Biochemist: Which surface does the binder cover on this DUF3489 domain-containing protein from Sphingomonas?

Structural biologist: A mostly helical patch, where small side chains, a tryptophan and a histidine lie between positively charged residues. The design is an 84-residue minibinder. All structures and changes in binding discussed here are computed, not measured.

Biochemist: The target sequence is: MTNPSTSTGTGKPTRKSKASKSPDASSRNGPADPKQPSKQDRLAAMLLRDDGATLDHMVESTGWLPHTVRAALTGLKKKGYGITSDKVDGLRTYRAVAPK

The starting binder is: SNGGGEEISDEEAKVMIDGLEALEYINNVEDIIDATEILRVASRYLTKAKLRKLIAKLEEVAARLKAPPEVIAAIERAKREVLG

Predicted structure:
């Protein structure tokens, strides 16, 4: 018996509250990229909003060429999105409806 | 924060190519013009066999939409540029 009582259980009751340190970070259990959604996914989200988006806004948000943004919209049509546009005072605004 | 180069990313190139694979979903003439521009930009990432197929699809779409002569000419110009 050396001197066990001296240690006195260093485990303070100061429960770090995170006894479970369980990472809610299990969030990557899905197929989603761990970094962030693709820029095309962000475009879809912008277009699903009531306000939609203009081409310039989409270019600014993605940093893509205007042609690339337009190609992305065509790709969204293939994925089942209902893509529409309308001119308001000469400014074309795009909107989307989610696929069924 | 930015830690990479400003080159065209794989994501951007894939989006352009995916858009070219979706040509049959084009329902207006403006999208045909956009597709000719995308063909020119993306041609360096595609084989000539693939480019021929995409151009044939684009010509078929243009015929279905009864595209005006200016649009047909734009398709022909893009075809000559990318196929050499």
């Amino acid at each position: 018996m050396t001197n066990p009582s001296t240690s006195t259980g260093t485990g303070k009751p100061t429960r770090k509250s995170k006894a479970s340190k369980s990472p809610d970070a299990s969030s990557r259990n899905g197929p989603a990229d761990p970094k962030q959604p693709s820029k095309q996914d962000r475009l879809a989200a912008m277009l699903l909003r009531d306000d939609g988006a203009t081409l310039d806004h989409m270019v600014e948000s993605t940093g893509w060429l205007p042609h690339t943004v337009r190609a992305a919209l065509t790709g969204l049509k293939k994925k089942g999105y209902g893509i529409t546009s309308d001119k308001v005072d000469g400014l074309r605004t795009y909107r989307a409806v989610a696929p069924k | 924060s930015n830690g990479g180069g400003e080159e065209i990313s794989d994501e951007e190139a894939k989006v352009m190519i995916d858009g070219l694979e979706a040509l049959e979903y084009i329902n207006n003439v403006e999208d045909i013009i956009d597709a000719t521009e995308i063909l020119r930009v993306a041609s360096r990432y595609l084989t000539k066999a693939k480019l021929r197929k995409l151009i044939a699809k684009l010509e078929e779409v243009a015929a279905r939409l009864k595209a005006p002569p200016e649009v047909i000419a734009a398709i022909e110009r893009a075809k000559r540029e990318v196929l050499g």

How do they meet?

Structural biologist: On the binder's first helix, E11 touches target K39 and W64, while E12 hydrogen-bonds to T68 and the backbone of L65. Binder V15 rests against W64, T68, A71 and A72, and further along, A22 and Y25 reach target K78. From the second helix, D31 and D34 form salt bridges with target K77 and R70, and I38 lies against H67 and A71.

Biochemist: What does the first trial, D18A, do?

Structural biologist: It scores above the start and becomes the current lead. Neither side chain makes a lasting target contact from this spot in the first helix. Elsewhere, binder M16 gains contact with target H67, and E11 loses a hydrogen bond to the K39 backbone. Alanine suits a helix better than aspartate, so the benefit may be indirect.

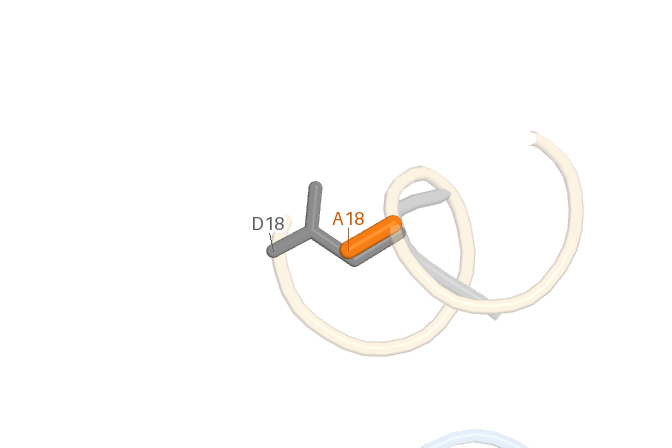
Binder substitution D18A, with the old side chain gray and the new one orange; target residues, blue in close-ups, are too distant to appear. Only one of the repeated predictions is pictured each time, with dashes for its possible hydrogen bonds; the description keeps to bonds found in a majority of the models.

Biochemist: And L23A with K50Q?

Structural biologist: The pair ranks better, and both are kept. In the first helix, A23 grazes target T74, where leucine had no stable contact. Position 50, in the third helix, stays off the target. A salt bridge also appears between binder E30 and target R92, but neither substitution can be credited alone.

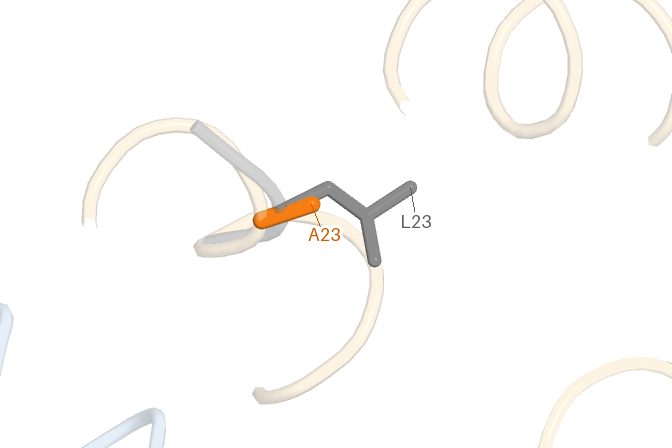
Binder substitution L23A, with no target residue near enough to draw.

Biochemist: Next come A22G and N28L.

Structural biologist: That variant scores far below the current lead. Binder A22 nestles against target T74 and K78, which glycine hardly reaches, and loop residue 28 loses its faint contact with K77. Binder I38 also parts from target R70, and V41 from H67. Glycine removes a methyl group and tends to loosen helices, a plausible cost, though N28L may contribute.

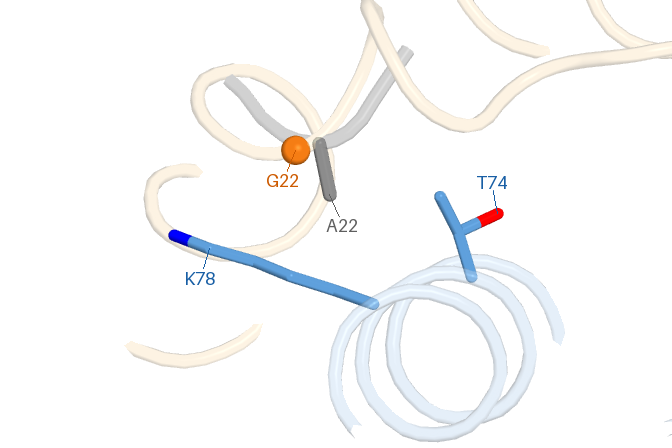
Binder substitution A22G beside target T74 and K78.

Biochemist: What about E12K and A23S?

Structural biologist: They make a much poorer predicted binder, with no reliable placement on the target. Binder E12 lies against target W64 and T68, accepting hydrogen bonds from T68 and the L65 backbone. Lysine cannot accept those bonds and reverses the charge. That seems likelier to matter than altering A23's light touch on T74, but the two are not separated.

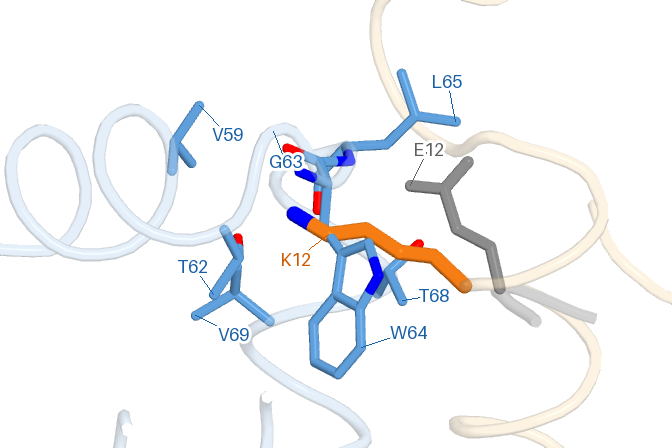
Binder substitution E12K, overlaid on the earlier pose near target W64, L65 and T68.

Biochemist: How does N27A fare?

Structural biologist: It ranks far worse. In the loop between the first two helices, binder N27 hydrogen-bonds to target K77, while alanine has no lasting contact. The binder shifts, losing the E30 bridge to target R92 and the contacts of I38 with R70 and V41 with H67. The cost may lie in that wider rearrangement more than in the single bond.

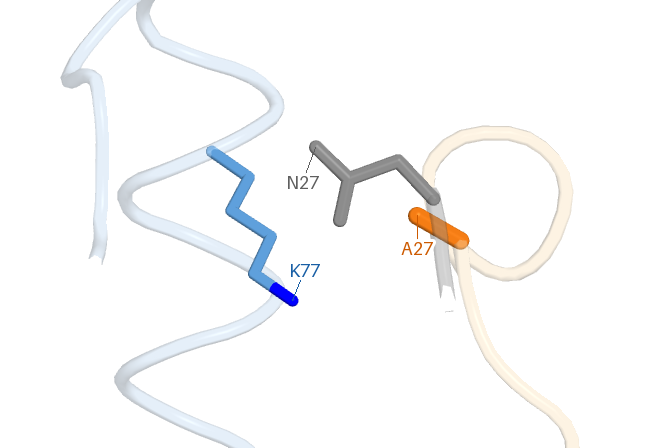
Binder substitution N27A near target K77.

Biochemist: What happens with N2P?

Structural biologist: By the model, it is more likely to bind, and it becomes the current lead. Position 2 sits in the binder's opening loop, without a stable target contact before or after. Proline restricts the backbone, but the contacts offer no explanation for the gain.

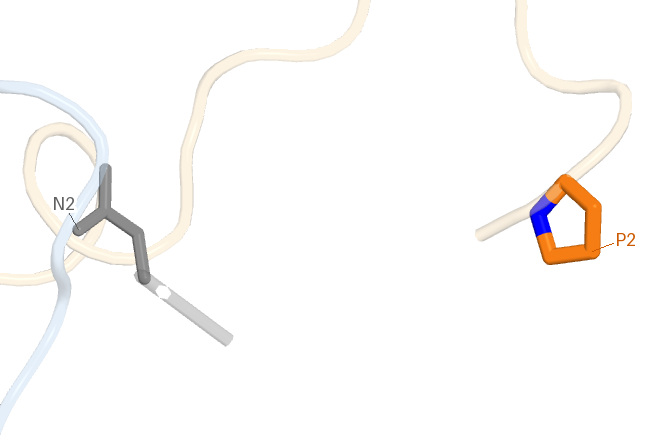
Binder substitution N2P, with no target residue within drawing range.

Biochemist: And A22N together with Y25F?

Structural biologist: This one scores below the current lead. Binder N22 keeps alanine's contact with target K78 but loses T74, while F25 lies against K77 and K78 just as tyrosine does. The larger, polar asparagine may fit poorly, although a cost from removing tyrosine's hydroxyl remains possible.

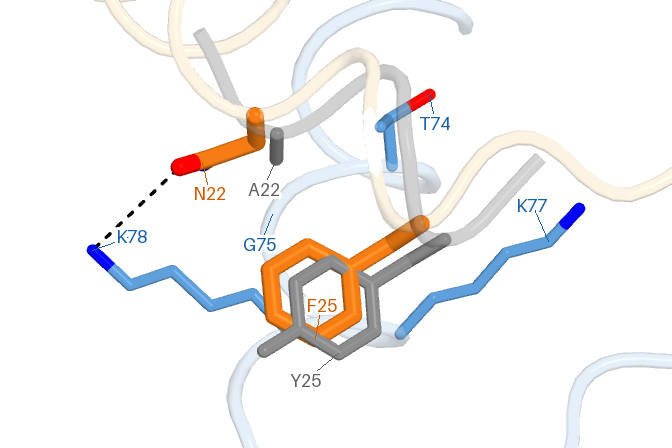
Binder substitutions A22N and Y25F beside target T74, G75, K77 and K78.

Biochemist: What does D34P do in the second helix?

Structural biologist: It ranks far worse. Proline still touches target R70 but cannot form aspartate's salt bridge. Binder E11 trades its salt bridge to target K39 and hydrogen bond to W64 for packing and a backbone bond at K39. Target H67 gains binder E37 and loses M16. Proline lacks the backbone hydrogen that helices use, so distortion could explain these scattered changes.

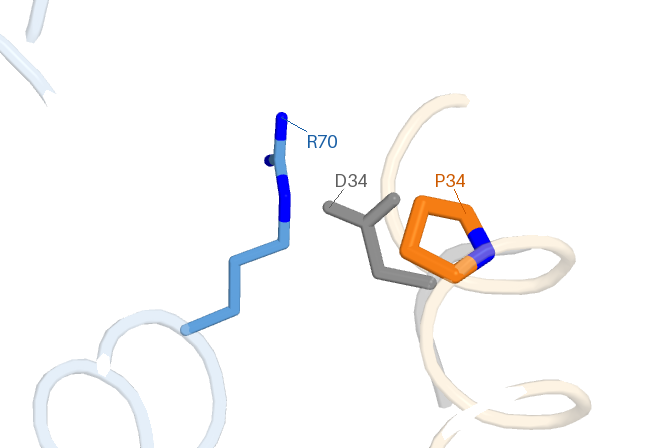
Binder substitution D34P next to target R70.

Biochemist: How about E12R with A22Y?

Structural biologist: The pair is far less likely to bind, by the model, and finds no convincing pose. Arginine cannot take over glutamate's bonds to target L65 and T68, and tyrosine may crowd the space alanine occupies against T74 and K78. Either could be responsible.

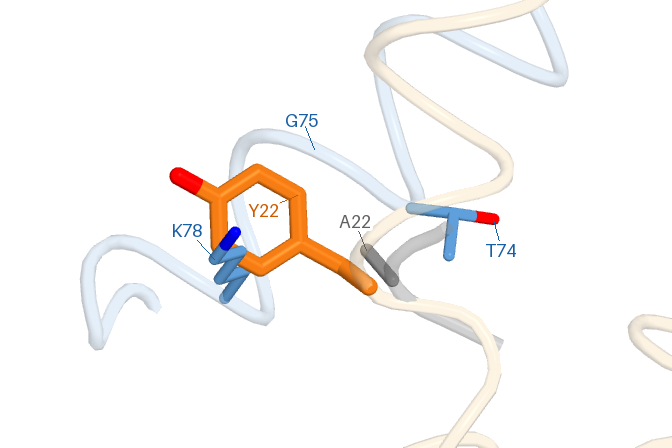
Binder substitution A22Y, overlaid on the earlier pose near target T74, G75 and K78.

Biochemist: What comes of N27D?

Structural biologist: It scores about level with the current lead and is not kept. The hydrogen bond to target K77 becomes a salt bridge, and binder E37 gains contact with H67. Charge pairing brings no evident advantage, perhaps because burying charges also costs interactions with water.

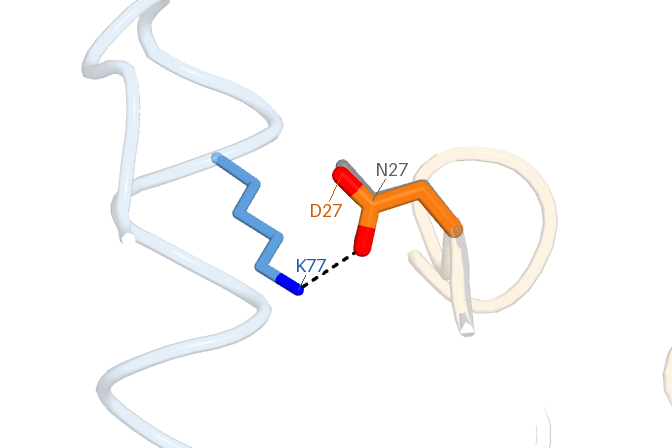
Binder substitution N27D near target K77.

Biochemist: And I38V?

Structural biologist: It is a poorer predicted binder. From the second helix, isoleucine touches target H67, R70 and A71, whereas valine, one carbon smaller, misses R70. Binder E11 also loses its hydrogen bond to W64. The extra bulk probably helps fill this part of the interface.

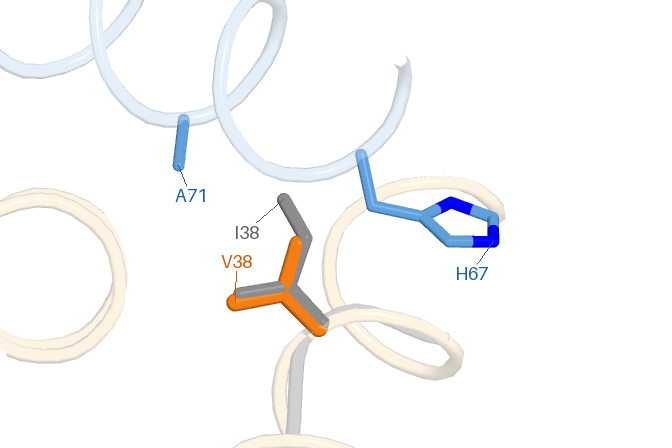
Binder substitution I38V against target H67 and A71.

Biochemist: The next trial combines D34Y, V41I, K53R and L54A.

Structural biologist: It ranks better, and all four enter the current lead. Binder Y34 gives up the salt bridge but still lies against target R70, and aromatic rings often pair well with arginine. Also in the second helix, I41 keeps valine's contact with target H67, while E37 gains a hydrogen bond to that histidine. Positions 53 and 54, in the third helix, stay off the target. No substitution is isolated, but the R70 bridge is dispensable in this combination.

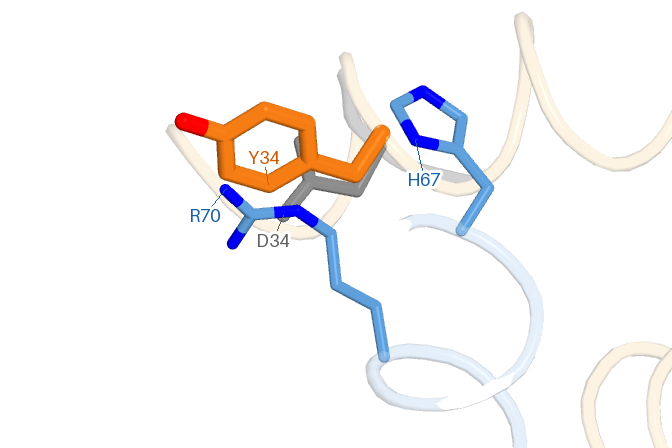
Binder substitution D34Y with target H67 and R70.

Biochemist: What about I8L and E12G?

Structural biologist: They score far below the current lead, and the placement becomes uncertain. Binder I8, in the opening loop, only brushes target L65. Glycine at 12 removes the whole side chain that meets W64, L65 and T68, making it the likelier culprit.

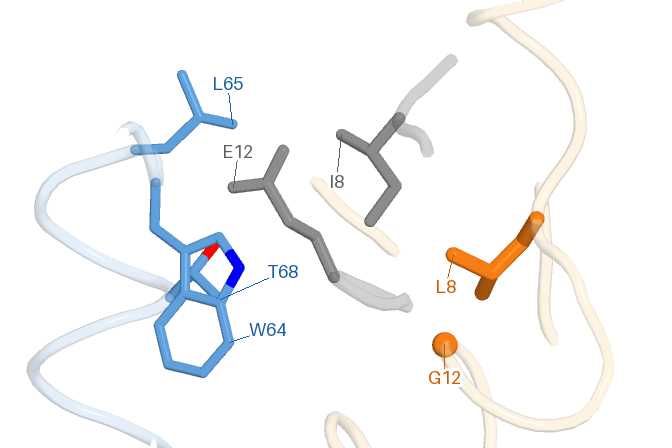
Binder substitutions I8L and E12G, overlaid on the earlier pose near target W64, L65 and T68.

Biochemist: How does Y25L do?

Structural biologist: It is a far poorer predicted binder. Leucine still touches target K77 and K78, but binder A22 loses T74 and N27 loses its hydrogen bond to K77. A broad ring may cover the lysines' hydrocarbon stems better and hold its neighbours in place.

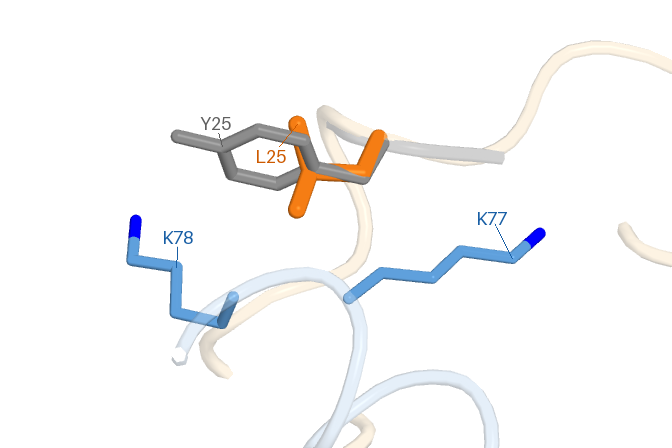
Binder substitution Y25L against target K77 and K78.

Biochemist: And N27L?

Structural biologist: It ranks about the same, so the current lead stands. Leucine only skims target K77, without asparagine's hydrogen bond. That bond therefore looks optional here, and the contacts do not settle why alanine does so much worse.

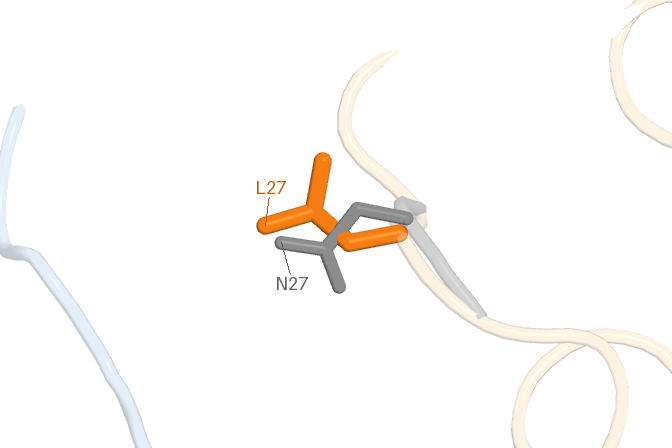
Binder substitution N27L, with no target residue close enough to show.

Biochemist: What do E12Y and I41Q give?

Structural biologist: A variant that ranks far worse and has no dependable pose. Tyrosine is a bulky stand-in for glutamate's bonds to target L65 and T68, while glutamine puts a polar group where isoleucine meets H67. Both could hurt.

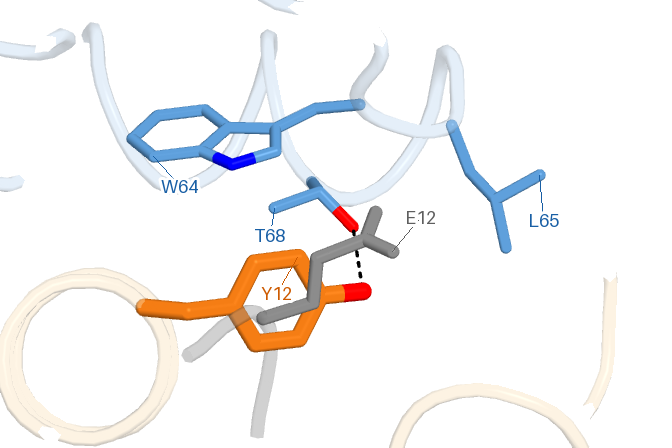
Binder substitution E12Y near target W64, L65 and T68.

Biochemist: And E12S with I26Y?

Structural biologist: By the model, it is much less likely to bind, again without a trustworthy pose. Serine can hydrogen-bond but is probably too short to bridge target L65 and T68. Tyrosine also enlarges binder loop residue 26, which only grazes T74, so the blame cannot be assigned.

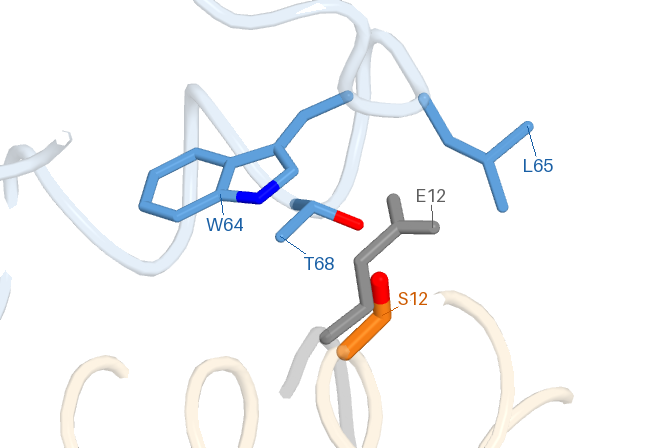
Binder substitution E12S, overlaid on the earlier pose near target W64, L65 and T68.

Biochemist: Which design is best overall?

Structural biologist: The one carrying N2P, D18A, L23A, D34Y, V41I, K50Q, K53R and L54A. It ranks far better than the start, with a confidently predicted interface. Its sequence is: SPGGGEEISDEEAKVMIAGLEAAEYINNVEDIIYATEILRIASRYLTKAQLRRAIAKLEEVAARLKAPPEVIAAIERAKREVLG

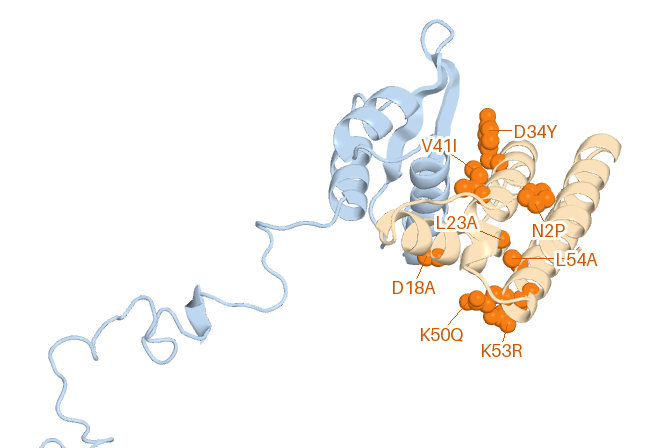
The final complex, with the target pale blue, the binder pale orange and side chains that differ from the start as orange spheres.

Biochemist: What does this target want from a binder?

Structural biologist: The predictions favor glutamate at binder position 12, bonded to target L65 and T68. Every variant replacing it loses a reliable pose, although each carries a second substitution. They also favor a small alanine at 22 against T74 and K78, an aromatic ring at 25 over K77 and K78, and isoleucine over valine at 38 against H67 and A71.

Around these, the best design keeps nonpolar V15, M16 and I41 on the target surface, acidic E11 and D31 paired with K39 and K77, and E37 bonded to H67. Position 34 accepts aspartate or, in the combination tried, tyrosine against R70, and 27 tolerates asparagine, aspartate or leucine. The predictions argue against proline at 34, alanine at 27, leucine at 25 and, less directly, replacing E12 or A22.